Reading the interface of a minibinder against a bacterial integrase

The starting design is a 66-residue minibinder whose two helices, joined by a loop, lie against a largely helical surface of a bacterial integrase. All structures and effects on binding described here come from computational prediction, not from experiments.

Target sequence: MPKKAFTTEQIKTLREHYAKRELDTLLLHIGPDTLLRAGDLLQLNVGDVIRNGKALETVRVTQKKTGKKTLPMPLSELTRMKMEYWLWNVPPERPLLLSQRRTISRISDRGLRKTIDKWCQVLGVRLDDYGVHSLRKALPTMIYQETRDIESVRRLLGHQNVTATSAYLGIDDTMALDLAREYQIV

Starting design: MKKEEKLKQIKKYLDEIEYIKDTTEFMIDLLKDRPEEDRETLRKRFEKEGKKDARKYERRIEKILQ

Predicted structure:
Amino acid sequence: MPKKAFTTEQIKTLREHYAKRELDTLLLHIGPDTLLRAGDLLQLNVGDVIRNGKALETVRVTQKKTGKKTLPMPLSELTRMKMEYWLWNVPPERPLLLSQRRTISRISDRGLRKTIDKWCQVLGVRLDDYGVHSLRKALPTMIYQETRDIESVRRLLGHQNVTATSAYLGIDDTMALDLAREYQIV
Amino acid sequence: MKKEEKLKQIKKYLDEIEYIKDTTEFMIDLLKDRPEEDRETLRKRFEKEGKKDARKYERRIEKILQ
């Protein structure tokens, strides 16, 4: 069974809980906005999101696994506000996401997993249901729920076909049947 | 869109606007922990960014009410 997406309410709860913690704040804003895989997310430097004290409007990277560029993913105004607060005069070559145990050291995959586990404890949910992809899934899942526009979600995730996107989101027939009930011709 | 669905959607957007307002005020309050010379520049930026973000939802409400 695929790992669950964090919901918008869960992300808002975590953002409030960790409001004075740099690492968690950066992850909880940059992750959902950019849709980056963990391998690309963890490799970001400060200069990829903010320059000369002003947060960038979009983030676009060349994916390590594919060599293919992402879409220029827009940063929300709230995310830009957080970037400017935390990273105002930080050197652009500094890793964006720092290890909690080391100064100027990039957070590891293990460090990210530990962070996700702590989030689950704060939320009171099962650790086994969530993983590093749970943050990336949040925005696409919410967009699909609000719009039912799977083609747009496919493009955001960089999938070649909607079958991959449907599987990634865990979509079943209940949503389609609900739409049939809502729009019946009378 | 049915009237009931329009009202639910408007309430959702109003809740988002309130969340944005509260978050912006919190961020401005955090500036007390920044060096004094940075505070006015960042405060102005946060106010502008918060208003821009809230306006997104305000426009969505306006479209529903058309």
């Amino acid at each position: 069974m695929p790992k669950k997406a964090f919901t918008t309410e869960q992300i808002k709860t975590l953002r409030e809980h960790y409001a004075k913690r740099e690492l968690d704040t950066l992850l909880l804003h940059i992750g959902p906005d950019t849709l980056l895989r963990a391998g690309d997310l963890l490799q970001l430097n400060v200069g990829d999101v903010i320059r000369n004290g002003k947060a960038l409007e979009t983030v676009r990277v060349t994916q390590k696994k594919t060599g293919k560029k992402t879409l220029p993913m827009p940063l929300s105004e709230l995310t830009r506000m957080k970037m400017e607060y935390w990273l105002w005069n930080v050197p652009p070559e500094r890793p964006l996401l720092l290890s909690q145990r080391r100064t100027i050291s990039r957070i590891s995959d293990r460090g990210l997993r530990k962070t996700i586990d702590k989030w689950c404890q704060v939320l009171g949910v099962r650790l086994d249901d969530y993983g590093v992809h749970s943050l990336r899934k949040a925005l696409p899942t919410m967009i699909y729920q609000e719009t039912r526009d799977i083609e747009s979600v496919r493009r955001l995730l960089g999938h070649q076909n909607v079958t991959a996107t449907s599987a990634y989101l865990g979509i079943d027939d209940t949503m389609a049947l609900d739409l049939a009930r809502e729009y019946q011709i009378v | 869109m049915k009237k009931e669905e329009k009202l639910k959607q408007i309430k959702k957007y109003l809740d988002e606007i309130e969340y944005i307002k509260d978050t912006t005020e919190f961020m401005i309050d955090l500036l007390k922990d920044r060096p004094e010379e940075d505070r006015e520049t960042l405060r102005k930026r946060f106010e502008k960014e918060g208003k821009k973000d809230a306006r997104k939802y305000e426009r969505r409400i306006e479209k529903i009410l058309q």

At the center of the interface, binder M27 and F46 rest against target M81 and Y85. Binder L30, L31 and R34 also gather around target Y85, while binder D38, T41 and L42 meet target W88. Farther along the second helix, binder E49, K52 and D53 face a charged patch made of target E77, R80 and E84. On the first helix, binder K12 forms a salt bridge with target E146, and binder E16 with the target's own K12. Each design below is made from the best one so far, the incumbent, and compared with it.

After E49→L, predicted binding to the target improves greatly. The binder's glutamate, on the second helix, forms a salt bridge with target R80 but also sits close to the negative charges of target E77 and E84. Leucine gives up the bridge and lies against target E77, R80 and M81. Relief from charge repulsion is the likely benefit: a salt bridge has to be judged together with its neighbors. This design becomes the incumbent.

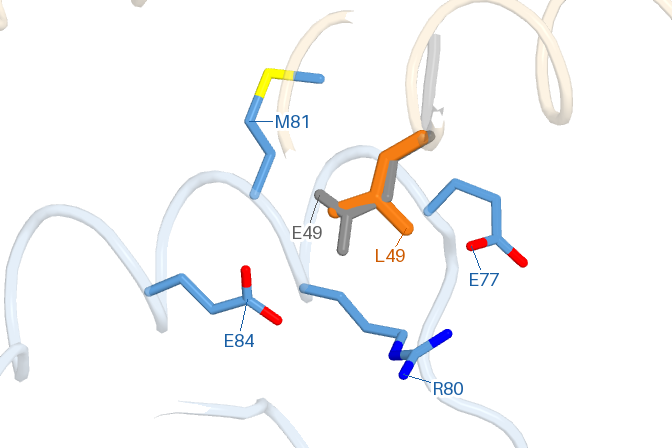
E49→L beside target E77, R80, M81 and E84, with the old side chain in gray, the new one in orange and target residues in blue. These views use one predicted model apiece and draw its polar contacts as dashes; the text follows the consensus of the predictions, so the two can differ.

For Y19→F + R45→Q, the predicted change in binding is a decrease. In the incumbent, binder Y19 leans on target K12 and binder R45 pairs with target E84. The edited binder sits in a different pose, with F19 against target R37, H133 and R136 and Q45 lacking a lasting partner. New contacts need not mean a better interface. Either edit could be responsible, and neither is kept.

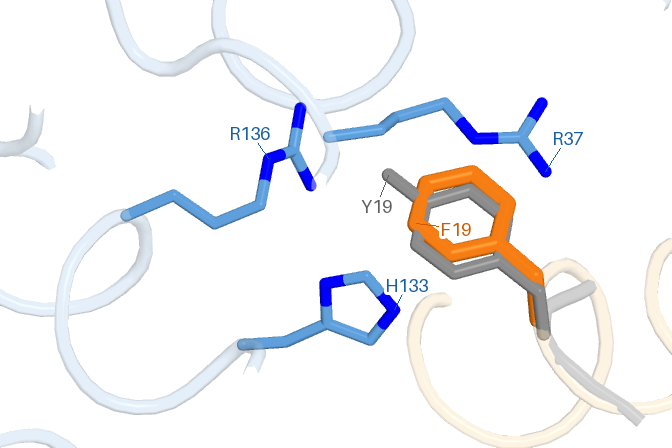
Y19→F with target R37, H133 and R136, the old binder laid onto the new pose.

With L42→R + F46→V installed, the binder is expected to be far inferior to the incumbent. Binder L42 nestles against target E84 and W88, whereas arginine only grazes target E84 and Y85. Binder F46 spans target M81 and Y85, whereas the smaller valine reaches only M81. Together the edits probably loosen the nonpolar center of the interface, and both are dropped.

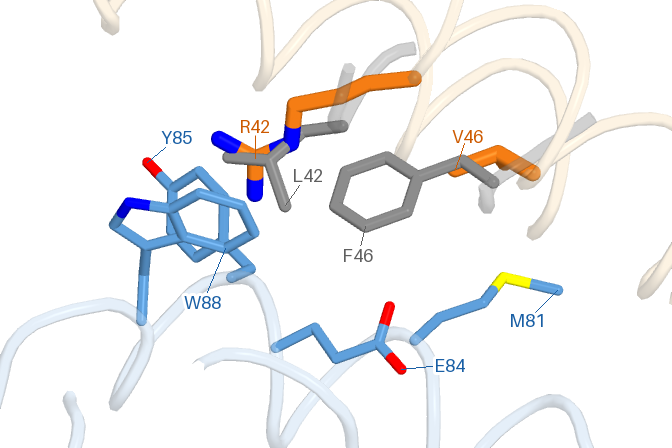
L42→R + F46→V with target M81, E84, Y85 and W88.

When Y19→L + F26→Y is introduced into the incumbent, predicted binding declines sharply. The original rings, both on the first helix, touch target K12 and A19 respectively. The edited binder cannot be placed reliably on the target, so there are no new contacts to explain the loss. The incumbent stays.

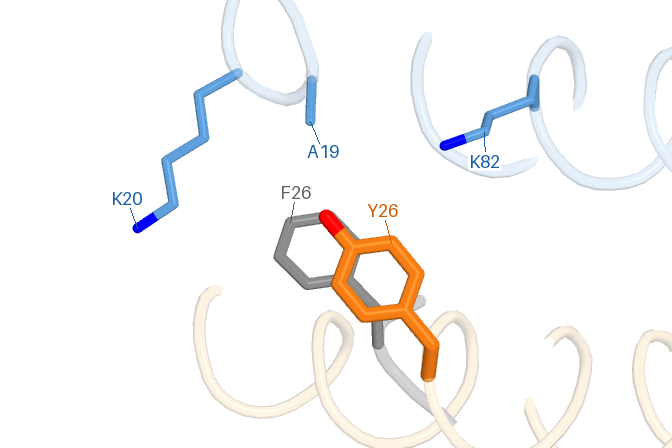
F26→Y with target A19, K20 and K82.

For the binder carrying F26→L + D53→E, modelled association with the target is favored over the incumbent. Leucine only brushes target A19, where phenylalanine makes fuller contact. On the second helix, the longer glutamate keeps touching target E77 and adds a hydrogen bond to its backbone, despite approaching its like charge. Binder K56 also gains a salt bridge to target E77. These additions may explain the gain, but the edits are not tested separately. Both join L49 in the new incumbent.

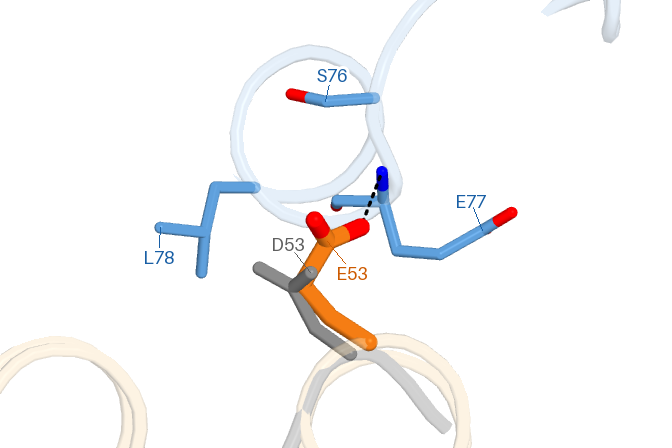
D53→E with target S76, E77 and L78.

Compared with the incumbent, the binder carrying D33→G shows a loss of predicted affinity. Binder D33, at the end of the first helix, only skims target Y85, and glycine has no stable contact. More telling is nearby binder L30, which loses its contact with target K20 and its backbone hydrogen bond to target Y85. Glycine's flexibility may unsettle the helix end that positions L30. The edit is discarded.

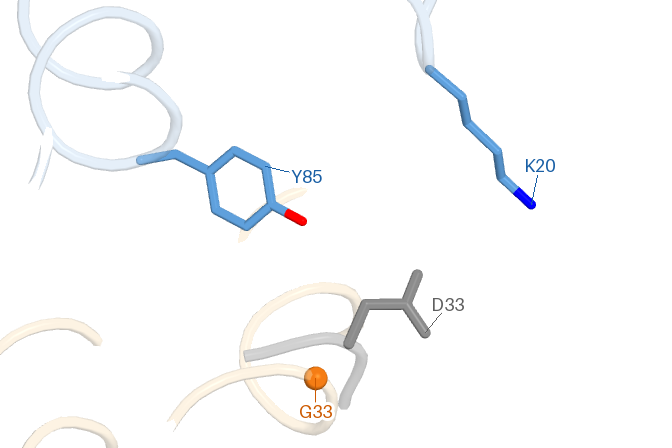
D33→G with target K20 and Y85.

After R34→P + F46→M, computed binding is greatly reduced. In the incumbent, loop residue R34 lies against target Y85, and binder F46 against target M81 and Y85. Proline restricts the backbone and methionine replaces a flat ring with a flexible chain, but no trustworthy pose emerges to show whether either is the cause. Neither is kept.

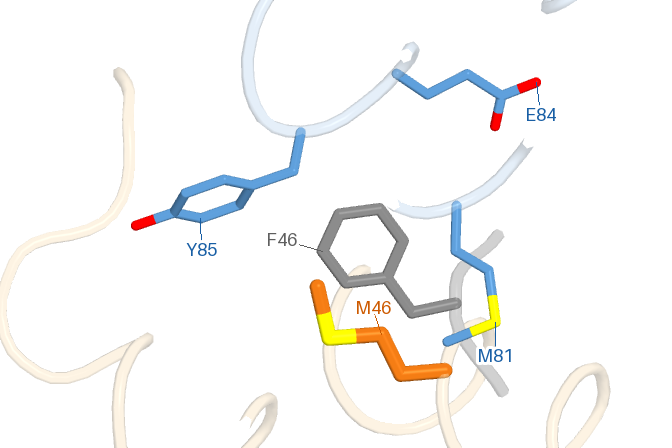
F46→M with target M81, E84 and Y85.

For E18→K, the prediction is essentially no change in binding. Neither side chain at this first-helix position makes lasting contact with the target, which probably explains why reversing the charge is tolerated. The incumbent keeps E18.

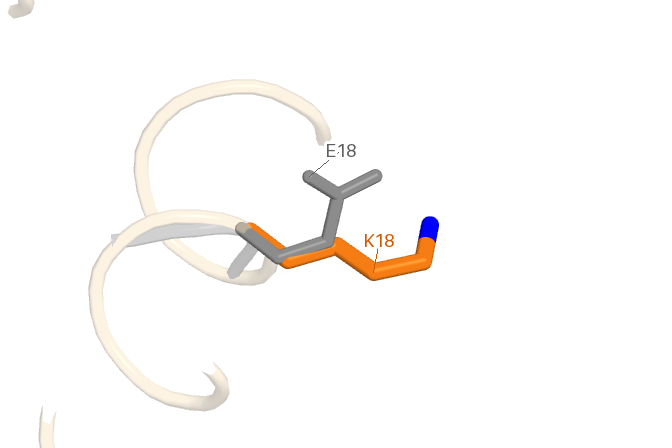
E18→K, with no target residue close enough to be drawn.

With D22→K installed, the binder is expected to be about equivalent to the incumbent. Position 22 lies a helical turn beyond position 18, and again neither the acid nor the lysine engages the target. The edit is not carried forward.

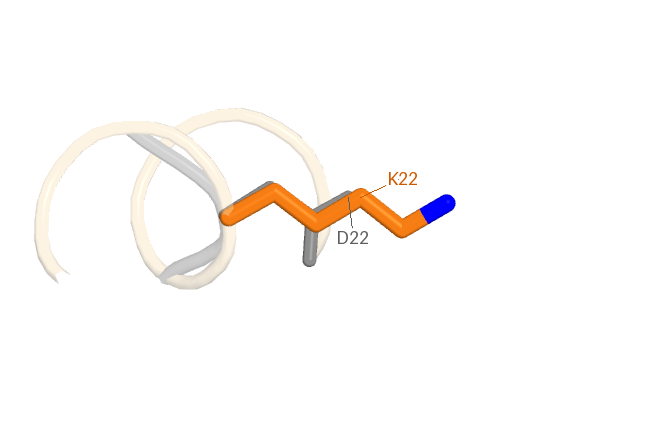
D22→K, with no target residue near enough to appear.

When L49→K is introduced, predicted binding holds steady. Lysine's long chain preserves leucine's contacts with target E77, R80 and M81. Its charge pairs with target E84 but comes close to target R80, and binder K56 loses its bridge to target E77. Gains and costs plausibly cancel, and the result suggests that this position need not be strictly nonpolar. L49 stays.

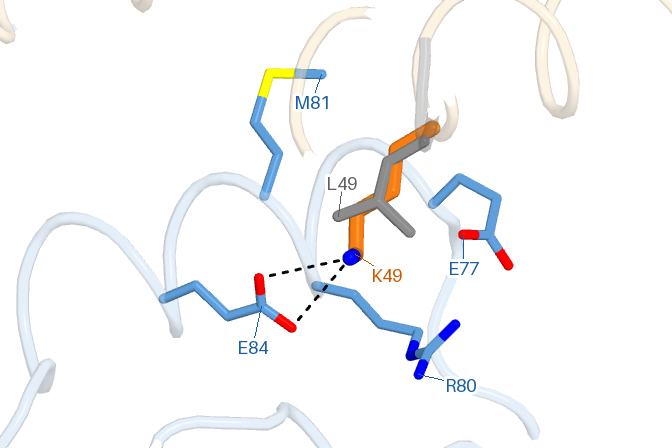
L49→K with target E77, R80, M81 and E84.

For the binder carrying Q9→N + F46→L, modelled association is disfavored relative to the incumbent. Shortening binder Q9 removes only a glancing contact with target E146. Leucine at binder position 46 still meets target M81 but, like valine, misses target Y85. Losing the ring is the more plausible cause, although the paired edits leave that unproven. Both are set aside.

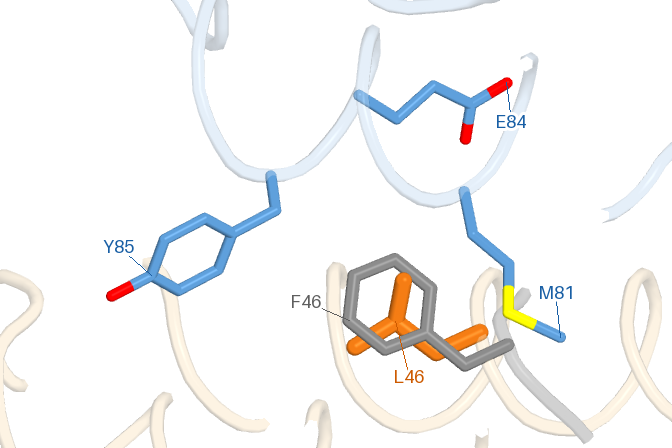
F46→L with target M81, E84 and Y85.

Compared with the incumbent, the binder carrying K12→L + L49→Q shows a loss of computed affinity. Leucine at binder position 12 cannot form the salt bridge to target E146. Glutamine at 49 stays against target E77 and M81, and exchanges contact with target R80 for a hydrogen bond to target E84. Since position 49 accepts lysine, the missing bridge is a reasonable suspect, but it is not isolated here. The incumbent stands.

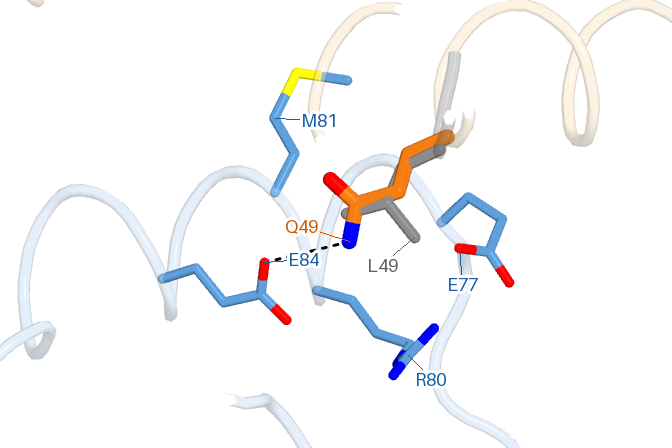
L49→Q with target E77, R80, M81 and E84.

After L49→H, predicted binding is about unchanged. Histidine covers target E77, R80 and M81 as leucine does, and adds hydrogen bonds to target E77 and E84. Such bonds replace ones that polar groups would make with water, which may be why they bring no clear advantage. The incumbent retains leucine.

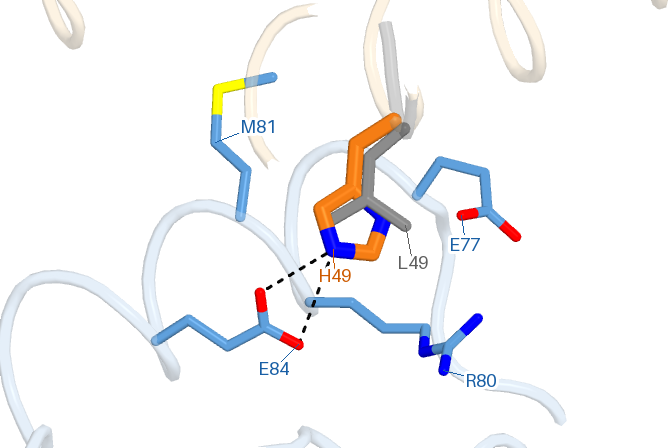
L49→H with target E77, R80, M81 and E84.

For L42→I, the computed change in binding is a decrease. Isoleucine is the same size as leucine but branches closer to the backbone, and it fails to keep the contacts with target E84 and W88. On the other helix, binder L30 loses target K20 and its hydrogen bond to target Y85, and binder L31 also parts from Y85. This single edit suggests that shape matters at position 42, beyond being nonpolar. L42 stays.

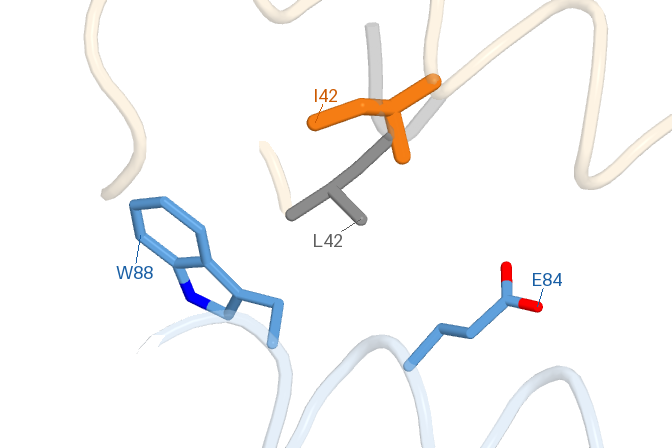
L42→I with target E84 and W88.

With L42→M + L49→Y installed, the binder is predicted to be far inferior. Methionine loses target W88 and hardly reaches target E84, while the bulky tyrosine settles against target E77, L78 and M81. The pose shifts, separating binder K12 from target E146, binder T23 from target L78 and binder T24 from target M81. A poor fit at either edited site could be displacing the first helix, and neither edit is kept.

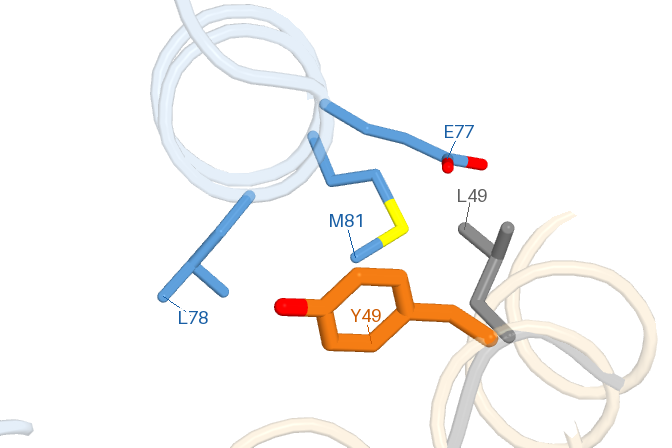
L49→Y with target E77, L78 and M81, the old binder laid onto the new pose.

When Y19→F + L49→D is introduced, modelled binding declines steeply. Without its hydroxyl, the ring at binder position 19 no longer holds against target K12. Aspartate at 49 recreates the starting arrangement of charges, bridging to target R80 while close to target E77 and E84, and it loses leucine's contact with target M81. This fits the idea that an acid is unwelcome here, though Y19→F may share the cost. Both are dropped.

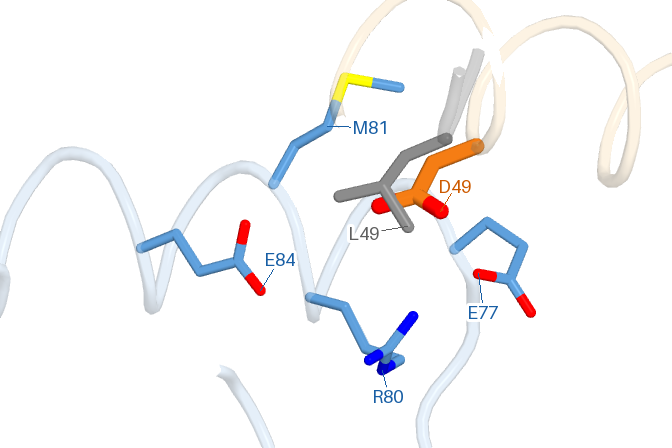
L49→D with target E77, R80, M81 and E84.

For the binder carrying K52→S, predicted association is on par with the incumbent. Lysine, on the second helix, forms a salt bridge with target E77 but lies near the positive target R80. Serine avoids that repulsion and hydrogen-bonds to E77, while binder K56 loses its own bridge to that residue. The exchange appears roughly even, and K52 remains.

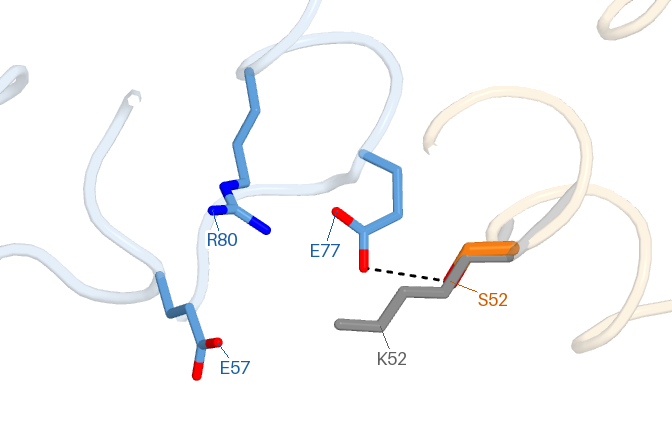
K52→S with target E57, E77 and R80.

Compared with the incumbent, the binder carrying G50→A shows no appreciable change in expected affinity. Alanine generally suits a helix better than glycine, but both make only marginal contact with target M81, so the added methyl group seems to offer the interface little. The edit is not adopted.

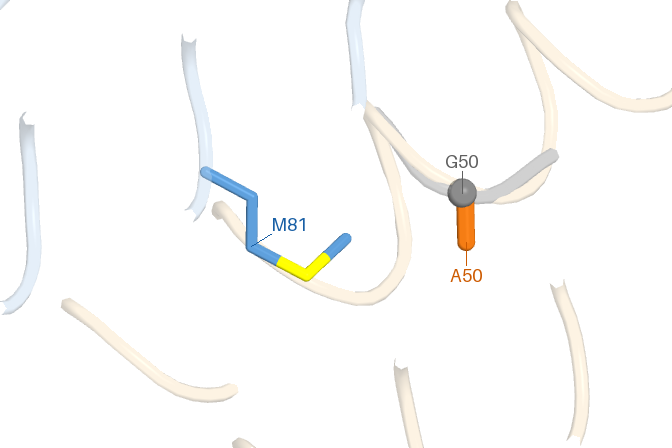
G50→A with target M81.

The best design overall carries F26→L + E49→L + D53→E. It is predicted to bind far better than the starting design, and its interface is modelled with confidence.

Final design: MKKEEKLKQIKKYLDEIEYIKDTTELMIDLLKDRPEEDRETLRKRFEKLGKKEARKYERRIEKILQ

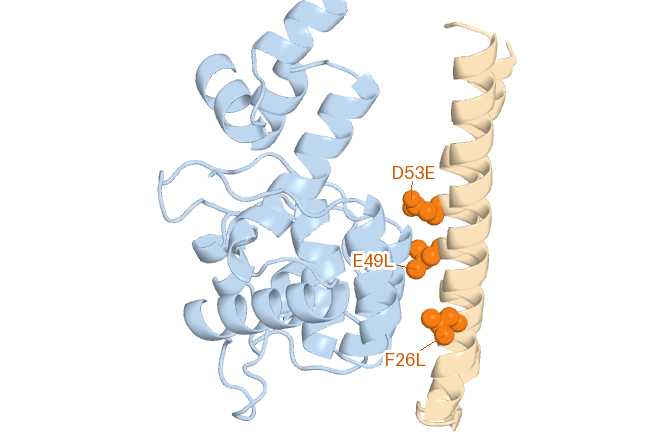
The whole final complex, with the target in pale blue, the binder in pale orange and the side chains that differ from the start as orange spheres.

The predictions favor a binder that fits closely over target M81, Y85 and W88. Binder M27, L30, L31, L42 and F46 supply the nonpolar center. Leucine at 42 has the most direct support, since even isoleucine falls short. Phenylalanine at 46 also looks worth keeping, as do binder Y19 and K12: every design replacing one of them fares worse, though always with a second edit present. Glycine at binder position 33 is best avoided, and proline at 34 deserves caution.

Facing target E77, R80 and E84, the predictions favor a side chain without negative charge at binder position 49. Leucine, lysine and histidine serve about equally, while the designs with glutamine or tyrosine fare worse alongside other edits. Glutamate at binder position 53, reaching the backbone of target E77, is favored in combination with leucine at 26. Binder positions 18, 22, 50 and 52 accept the edits tried with little predicted effect, so they appear to offer the most freedom.